# A nanobody against an Mrr-like N-terminal domain

The surface in question is made of two helical stretches and the loop between them, and it mixes hydrophobic, polar and charged side chains. It belongs to a restriction system protein from an Actinomycetes bacterium, annotated as containing an Mrr-like N-terminal domain. The sequence used here may be just one domain of that protein.

Target: MATSSSDSNLPSFNVLQEALLLMFKTFPGQSFTNLEIEKFVVQELGISDDAQKIPREKSRTELQYRLAWARTKAKGAGLIVRDGTKSWKSSP

The binder is a nanobody (VHH) of 119 residues, numbered sequentially along the chain rather than by an antibody scheme.

Starting binder: QVQLVESGGGLVQAGGSLRLSCAASGYTSSIRMRGWYRQAPGKERELVAGIFLKAGLIYYADSVKGRFTISRDNAKNTVYLQMNSLKPEDTAVYYCAALIWGSGLEYYWGQGTQVTVSS

Predicted starting complex, target first:
Amino acid sequence: MATSSSDSNLPSFNVLQEALLLMFKTFPGQSFTNLEIEKFVVQELGISDDAQKIPREKSRTELQYRLAWARTKAKGAGLIVRDGTKSWKSSP
Amino acid sequence: QVQLVESGGGLVQAGGSLRLSCAASGYTSSIRMRGWYRQAPGKERELVAGIFLKAGLIYYADSVKGRFTISRDNAKNTVYLQMNSLKPEDTAVYYCAALIWGSGLEYYWGQGTQVTVSS
């Protein structure tokens, strides 16, 4: 049975990262909040309601946890920078 | 390969309206975002409006919010920019763009259409 372990699963980290970076590459210099990034990624990748509800420790969903990690890695790679509390923009 | 053809530019008095069209042909199934940029003499090209075709999210520059509307006709592979309440500062060459993503960003551009708003 090739039932994917992803029936309620989130896309892989690499797919999440690519969608996040698409947003910033498309709108250079524009600032986006963590919530705006989440909404874009959900809609762009067609993430199901069930996958969005997957819980993680410390009051976050699994999606929110992975997107926080994706933002941290994009910042570490010099691709985005913070633009205030809970907001980000592409690096100059 | 994607080809983009703009139309609908011209001369209009301040307060008037224009509707720009951008037809896409060629390898269009991979297009993720369609947008309108503009460039006035001596200024950098700026994004005016964009639409992510899968997500349906729409972006407008602050300078055009409430006046411009981007829309699409998927059957014709065409996007439109309805420009209302035009001001002289909207004068620019308007370019449509298509973004195809992969390992890097690929922008495809039309040749541009002049919009001139007289006072």
């Amino acid at each position: 049975m090739a039932t994917s372990s992803s029936d309620s699963n989130l896309p892989s980290f690499n797919v999440l990262q690519e969608a996040l970076l698409l947003m910033f590459k498309t709108f250079p210099g524009q600032s986006f909040t963590n919530l705006e990034i989440e909404k874009f990624v959900v809609q762009e990748l067609g993430i199901s309601d069930d996958a969005q509800k997957i819980p993680r420790e410390k009051s976050r969903t699994e999606l929110q946890y992975r997107l926080a990690w994706a933002r941290t890695k994009a910042k570490g790679a010099g691709l985005i920078v913070r633009d205030g509390t809970k907001s980000w923009k592409s690096s100059p | 390969q994607v080809q983009l053809v703009e139309s609908g530019g011209g001369l209009v008095q301040a307060g008037g309206s224009l509707r720009l069209s951008c037809a896409a042909s060629g390898y269009t199934s991979s297009i993720r975002m369609r947008g309108w940029y503009r460039q006035a003499p001596g200024k950098e090209r700026e994004l005016v409006a964009g639409i992510f075709l899968k997500a349906g999210l729409i972006y407008y520059a602050d300078s055009v919010k409430g006046r411009f509307t981007i829309s699409r006709d998927n059957a014709k592979n065409t996007v439109y920019l309805q420009m209302n309440s035009l001001k002289p500062e909207d004068t620019a060459v308007y370019y449509c763009a298509a973004l195809i993503w992969g390992s890097g960003l690929e922008y495809y551009w039309g040749q541009g259409t002049q919009v001139t708003v007289s006072s």

Every structure and binding outcome here is computed, and none is measured. Each mutant is built on the running best and compared with it. At first that is the starting binder, which the prediction cannot place reliably on the target.

## Across the CDR loops

The first mutant carries R32D, which reverses a charge in the binder's CDR1. With the complex unsettled, R32 has no contacts we can trust. Under R32D, the predicted affinity moves downward. The mutant is no easier to place, so the structure offers no reason for the decline.

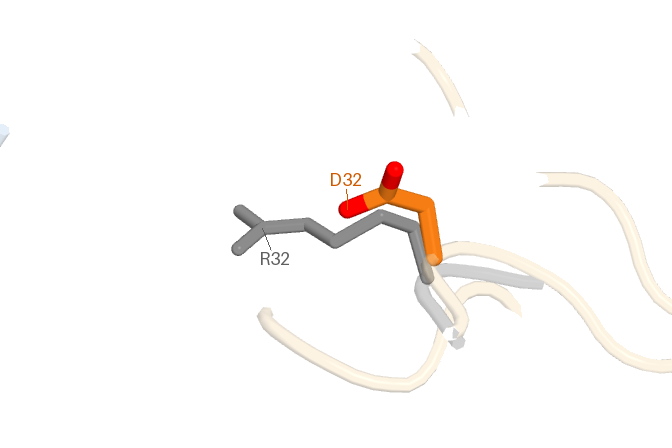
R32D, with the old binder laid onto the new pose, shows the old side chain in gray and the new one in orange; target residues, blue in these close-ups, are too distant to be drawn here. The close-ups each come from a single predicted structure, whose polar contacts are dashed; the text goes by what most predictions agree on, which may be fewer bonds.

L99W replaces a CDR3 leucine, also without known partners, with the largest aromatic side chain. With L99W applied, predicted binding to the target is reduced. The binder's position stays uncertain, and we cannot tell whether the extra bulk is responsible.

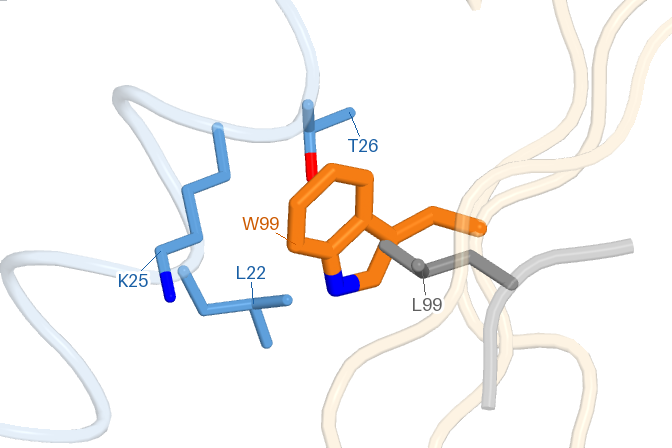
L99W is shown with target residues L22, K25 and T26.

F52Y adds a hydroxyl to a CDR2 ring whose contacts are likewise undefined. The prediction marks F52Y as a likely setback. A hydroxyl is costly to bury without a hydrogen-bond partner, but with no dependable complex that explanation is only a possibility.

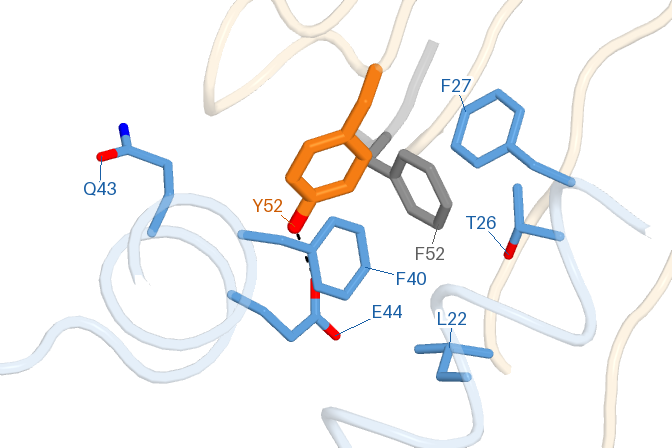
F52Y is shown with target residues L22, T26, F27, F40, Q43 and E44.

A55G removes a methyl group from CDR2, again at a position with no established contacts. Given A55G, modelled binding to the target drops. Glycine can make a loop more flexible, though the still unresolved complex cannot show whether that matters here.

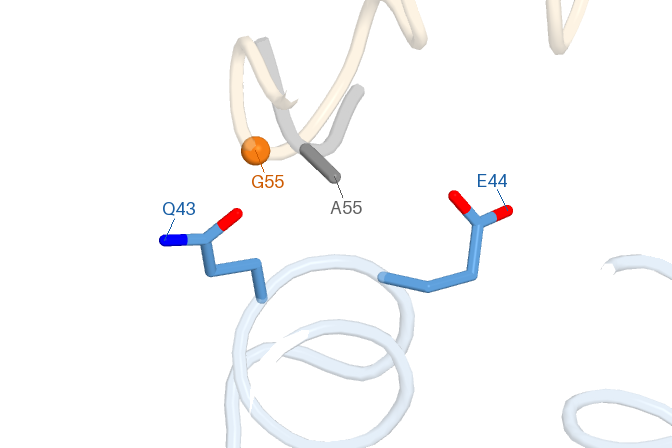
A55G is shown with target residues Q43 and E44.

The next mutant pairs A55S, which adds a hydroxyl at the same site, with E106K, a charge reversal in CDR3. Neither original residue has a known partner. Per the model, the pair probably impairs recognition of the target. No reliable placement emerges, and the loss cannot be assigned to either edit.

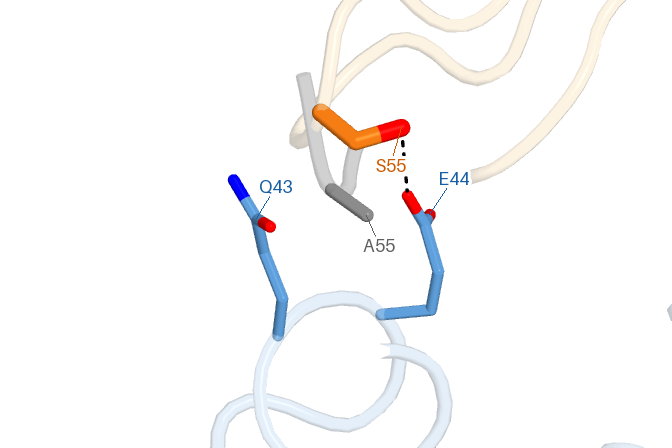
A55S is shown with target residues Q43 and E44.

M33H trades a flexible, hydrophobic CDR1 side chain, as yet without defined contacts, for a polar ring. On a first look at the prediction, M33H seems to hurt binding. The complex remains too uncertain to explain why, and the starting binder is still the running best.

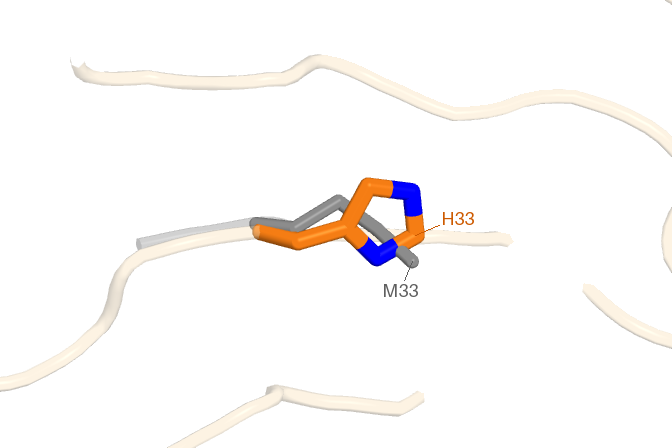
M33H is shown with the old binder laid onto the new pose and no target residue near enough to draw.

W101T replaces a CDR3 tryptophan, also with no assignable contacts, with a small threonine. Under W101T, the predicted affinity moves sharply upward, and this mutant becomes the running best. The binder now takes up a definite position, in which T101 only grazes the target's L22. So light a contact is unlikely to account for the gain. More plausibly, the tryptophan is an obstacle, and removing it lets the rest of the binder settle.

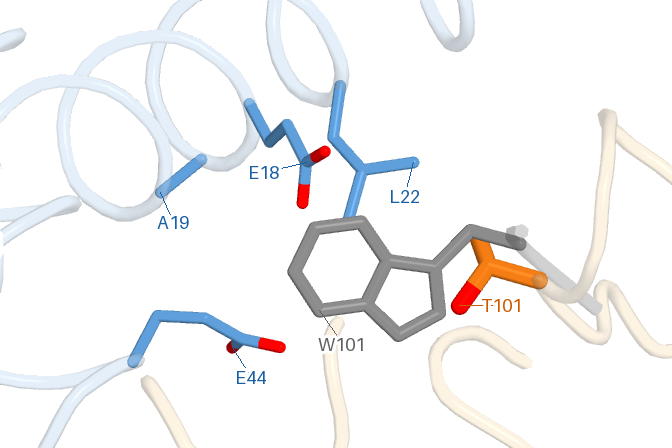
W101T is shown with target residues E18, A19, L22 and E44.

## The target's loop and flanking helices

Y59V shrinks a CDR2 tyrosine that rests against F27 and Q30 in the target's loop. With Y59V applied, binding is predicted to be enhanced, and the edit joins W101T in the running best. V59 keeps both partners and also reaches the target's F32. A compact, branched side chain may nestle closer to these aromatic rings than tyrosine can.

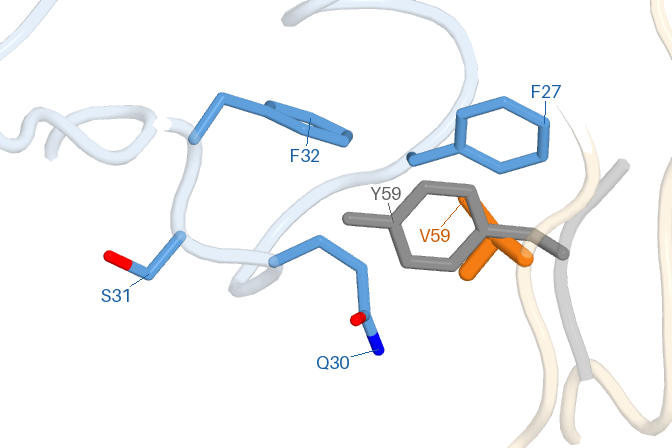
Y59V is shown with target residues F27, Q30, S31 and F32.

T101Y puts an aromatic ring at a CDR3 position where threonine now sits against the target's L22. T101Y is likely a major setback for modelled binding. Y101 still meets L22, but other contacts disappear: the binder's M33 leaves target F27, its L57 leaves target M23, and the backbone of its A55 loses a hydrogen bond to target E44. Since tryptophan also fares poorly here, a large ring probably pushes the binder out of alignment.

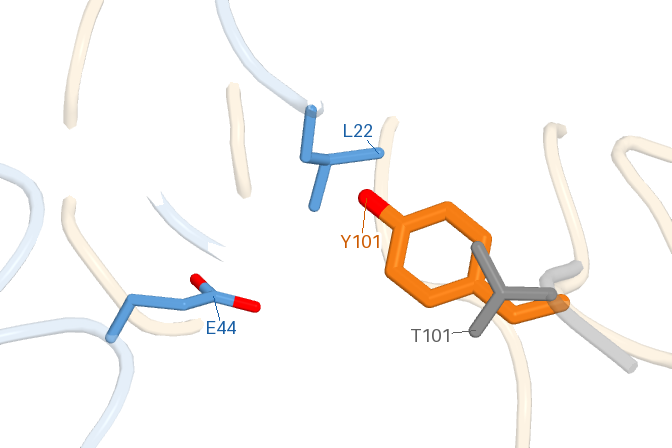
T101Y is shown with target residues L22 and E44.

K54R exchanges one positive side chain for another in CDR2, where the lysine lies against the target's E44. Given K54R, predicted binding drops, and the edit is set aside. R54 lies against the same glutamate and gains no new partner, so the contacts do not explain the decline.

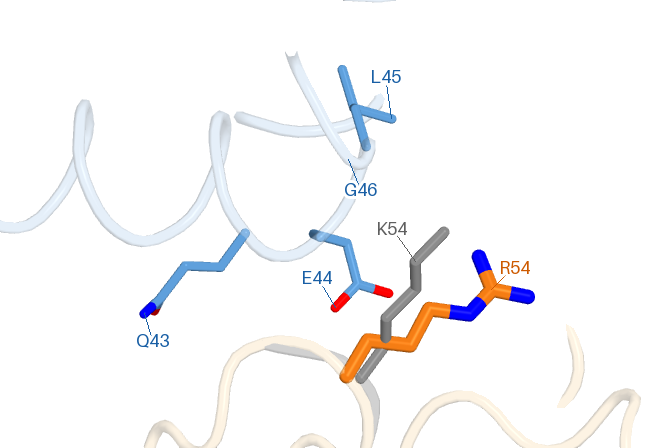
K54R is shown with target residues Q43, E44, L45 and G46.

V59I adds one carbon to the binder's valine that touches target F27, Q30 and F32. Per the model, V59I probably impairs recognition of the target severely. I59 keeps the same partners, while its surroundings shift. The binder's Y37 gains a hydrogen bond to the backbone of target T26, and its L105 reaches target L22. Meanwhile, the binder's L57 loses target F27, and its A55 loses the backbone hydrogen bond to target E44.

Isoleucine's shape may tilt the binder enough to loosen CDR2. Size alone is an incomplete explanation, because the larger tyrosine differs less from valine in predicted binding.

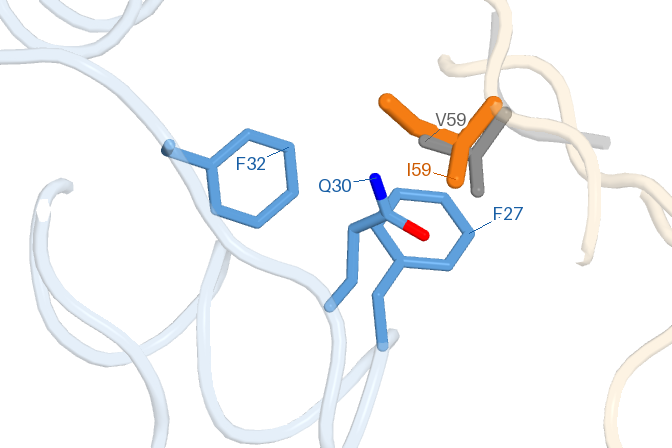
V59I is shown with target residues F27, Q30 and F32.

F52V removes the CDR2 ring that spans the target's L22, T26, F27 and F40. At a glance, F52V seems to hurt predicted binding badly. V52 retains only T26 and F40. The binder's M33 and L47 also leave target F27, and its A55 leaves target F40. New contacts form, including a salt bridge from the binder's R32 to target E18, but they do not compensate. The ring probably fills a hydrophobic hollow and holds its neighbors in register.

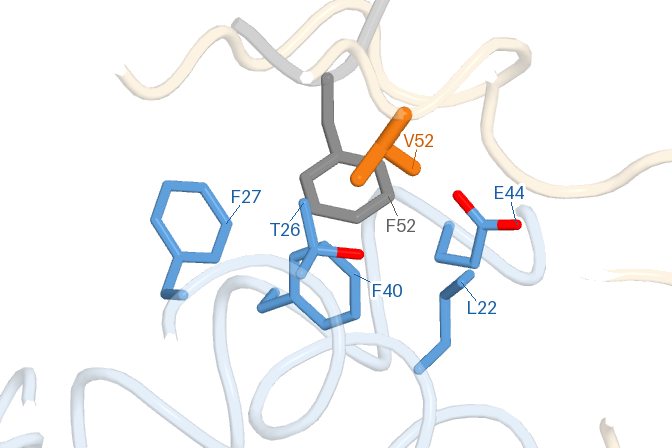
F52V is shown with target residues L22, T26, F27, F40 and E44.

## The hydrophobic patch and its rim

The next mutant combines K54R and L57I in CDR2. In the running best, K54 touches the target's E44, and L57 lies across its M23, F27, F32 and F40. Under this pair, the predicted affinity moves upward, and both edits enter the running best.

R54 now rests on target Q43 and hydrogen-bonds to the backbone of E44. I57 keeps target M23, F32 and F40, and exchanges F27 for E36. The binder's F52 gives up target L22 but gains M23 and F32, its L47 reaches target Q30, and its A55 lets go of target E44. Because K54R alone is unfavorable on the same background, isoleucine plausibly reseats the loop in a way that suits arginine. L57I is not tested alone, so we cannot say whether it needs R54.

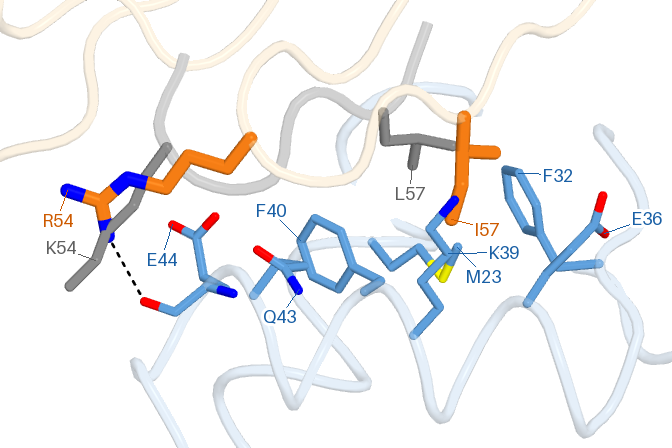
L57I and K54R are shown with target residues M23, F32, E36, K39, F40, Q43 and E44.

M33A and V59L also arrive together. The binder's M33 lies on target T26 and F27, and its V59 on target F27, Q30 and F32. With both edits applied, binding is expected to be greatly reduced. A33 only brushes T26, and L59 loses Q30. Among other shifts, the binder's L47 leaves target Q30 and its F52 leaves target F32. A gap left by methionine, a poorly fitting leucine or both could be responsible, and this mutant cannot separate them.

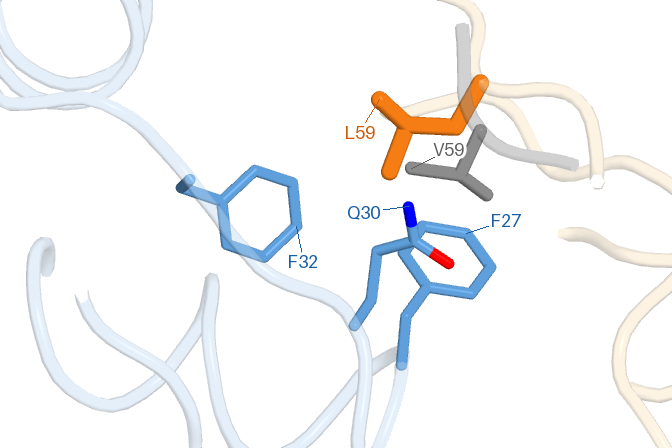
V59L is shown with target residues F27, Q30 and F32.

L105F enlarges a CDR3 leucine that touches the target's L22 and K25. In the prediction, L105F is likely a wash, and the running best keeps leucine. F105 holds both contacts and adds target T26, while the binder's I57 loses target M23. The site appears to have room for a ring, with the gain and loss perhaps cancelling.

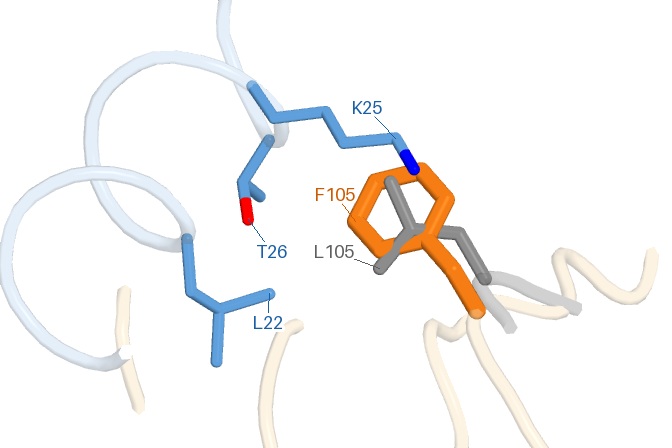
L105F is shown with target residues L22, K25 and T26.

L99S puts a small polar residue in place of the CDR3 leucine lying against target T26. Given L99S, modelled binding stays about level, and the edit is not kept. S99 makes no lasting contact with the target. The binder's R32 picks up target L22 and F40, while its R54 loses the hydrogen bond to the target's E44 backbone, and its A55 and T101 each lose a contact. The leucine seems dispensable, perhaps because the interface can rearrange without it.

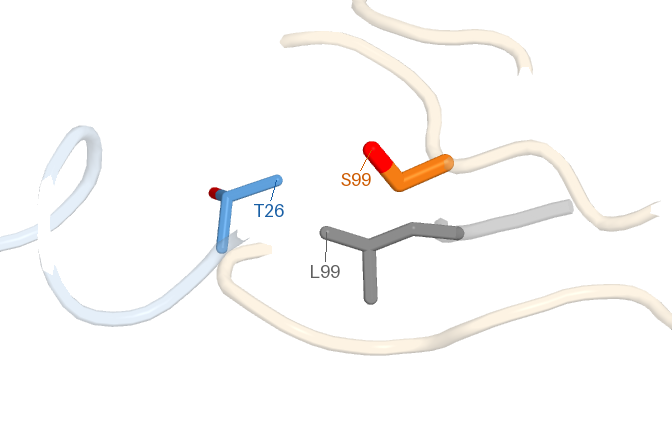
L99S is shown with target residue T26.

F52P replaces the binder's phenylalanine, which now touches target M23, T26, F27, F32 and F40. Per the model, F52P probably does great damage to recognition of the target. The binder can no longer be placed with any certainty. Proline removes the aromatic ring and restricts the backbone, and either change could unseat CDR2.

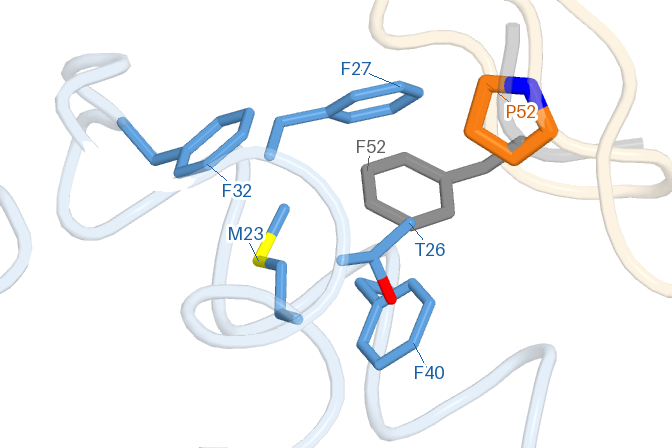
F52P is shown with the mutant laid onto the earlier design's pose, beside target residues M23, T26, F27, F32 and F40.

## The whole interface

The best design overall carries W101T, Y59V, K54R and L57I. Its modelled complex is well defined, and its predicted binding is far better than that of the starting binder.

Final binder: QVQLVESGGGLVQAGGSLRLSCAASGYTSSIRMRGWYRQAPGKERELVAGIFLRAGIIVYADSVKGRFTISRDNAKNTVYLQMNSLKPEDTAVYYCAALITGSGLEYYWGQGTQVTVSS

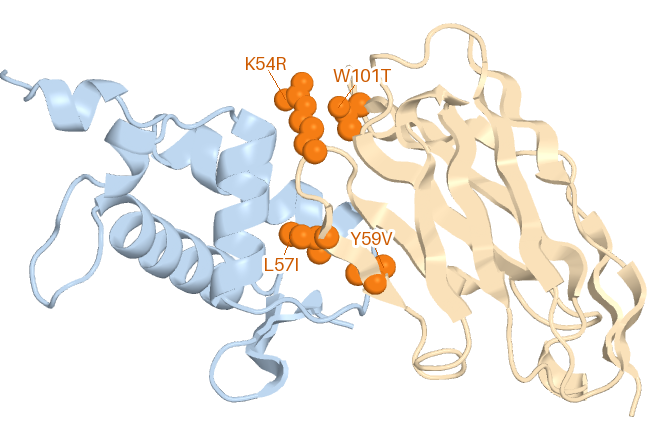
The final complex shows the target in pale blue, the binder in pale orange and the side chains that differ from the start as orange spheres.

The predictions favor a binder that closely covers the target's hydrophobic patch of M23, F27, F32 and F40, along with neighboring T26. Phenylalanine at binder position 52 spans this patch. Around it sit the binder's M33 and L47 against target F27, I57 against M23, F32 and F40, and V59 against the target's loop. Valine is the preferred residue among those tried at 59.

At the polar rim, the favored design has its R32 in a salt bridge with target E44 and its R54 hydrogen-bonded to that residue's backbone, although R54 is favored only alongside I57. The binder's small A55 lies close to target K39, F40 and Q43, with a backbone hydrogen bond to K39. In CDR3, Y107 hydrogen-bonds to the backbone of target T26, and position 101 does best with the small threonine beside target L22. Binder positions 99 and 105 are more forgiving, accepting serine and phenylalanine respectively.

The predictions argue most strongly against a large ring at binder position 101, against losing the ring at 52, and against even the modest step from valine to isoleucine at 59.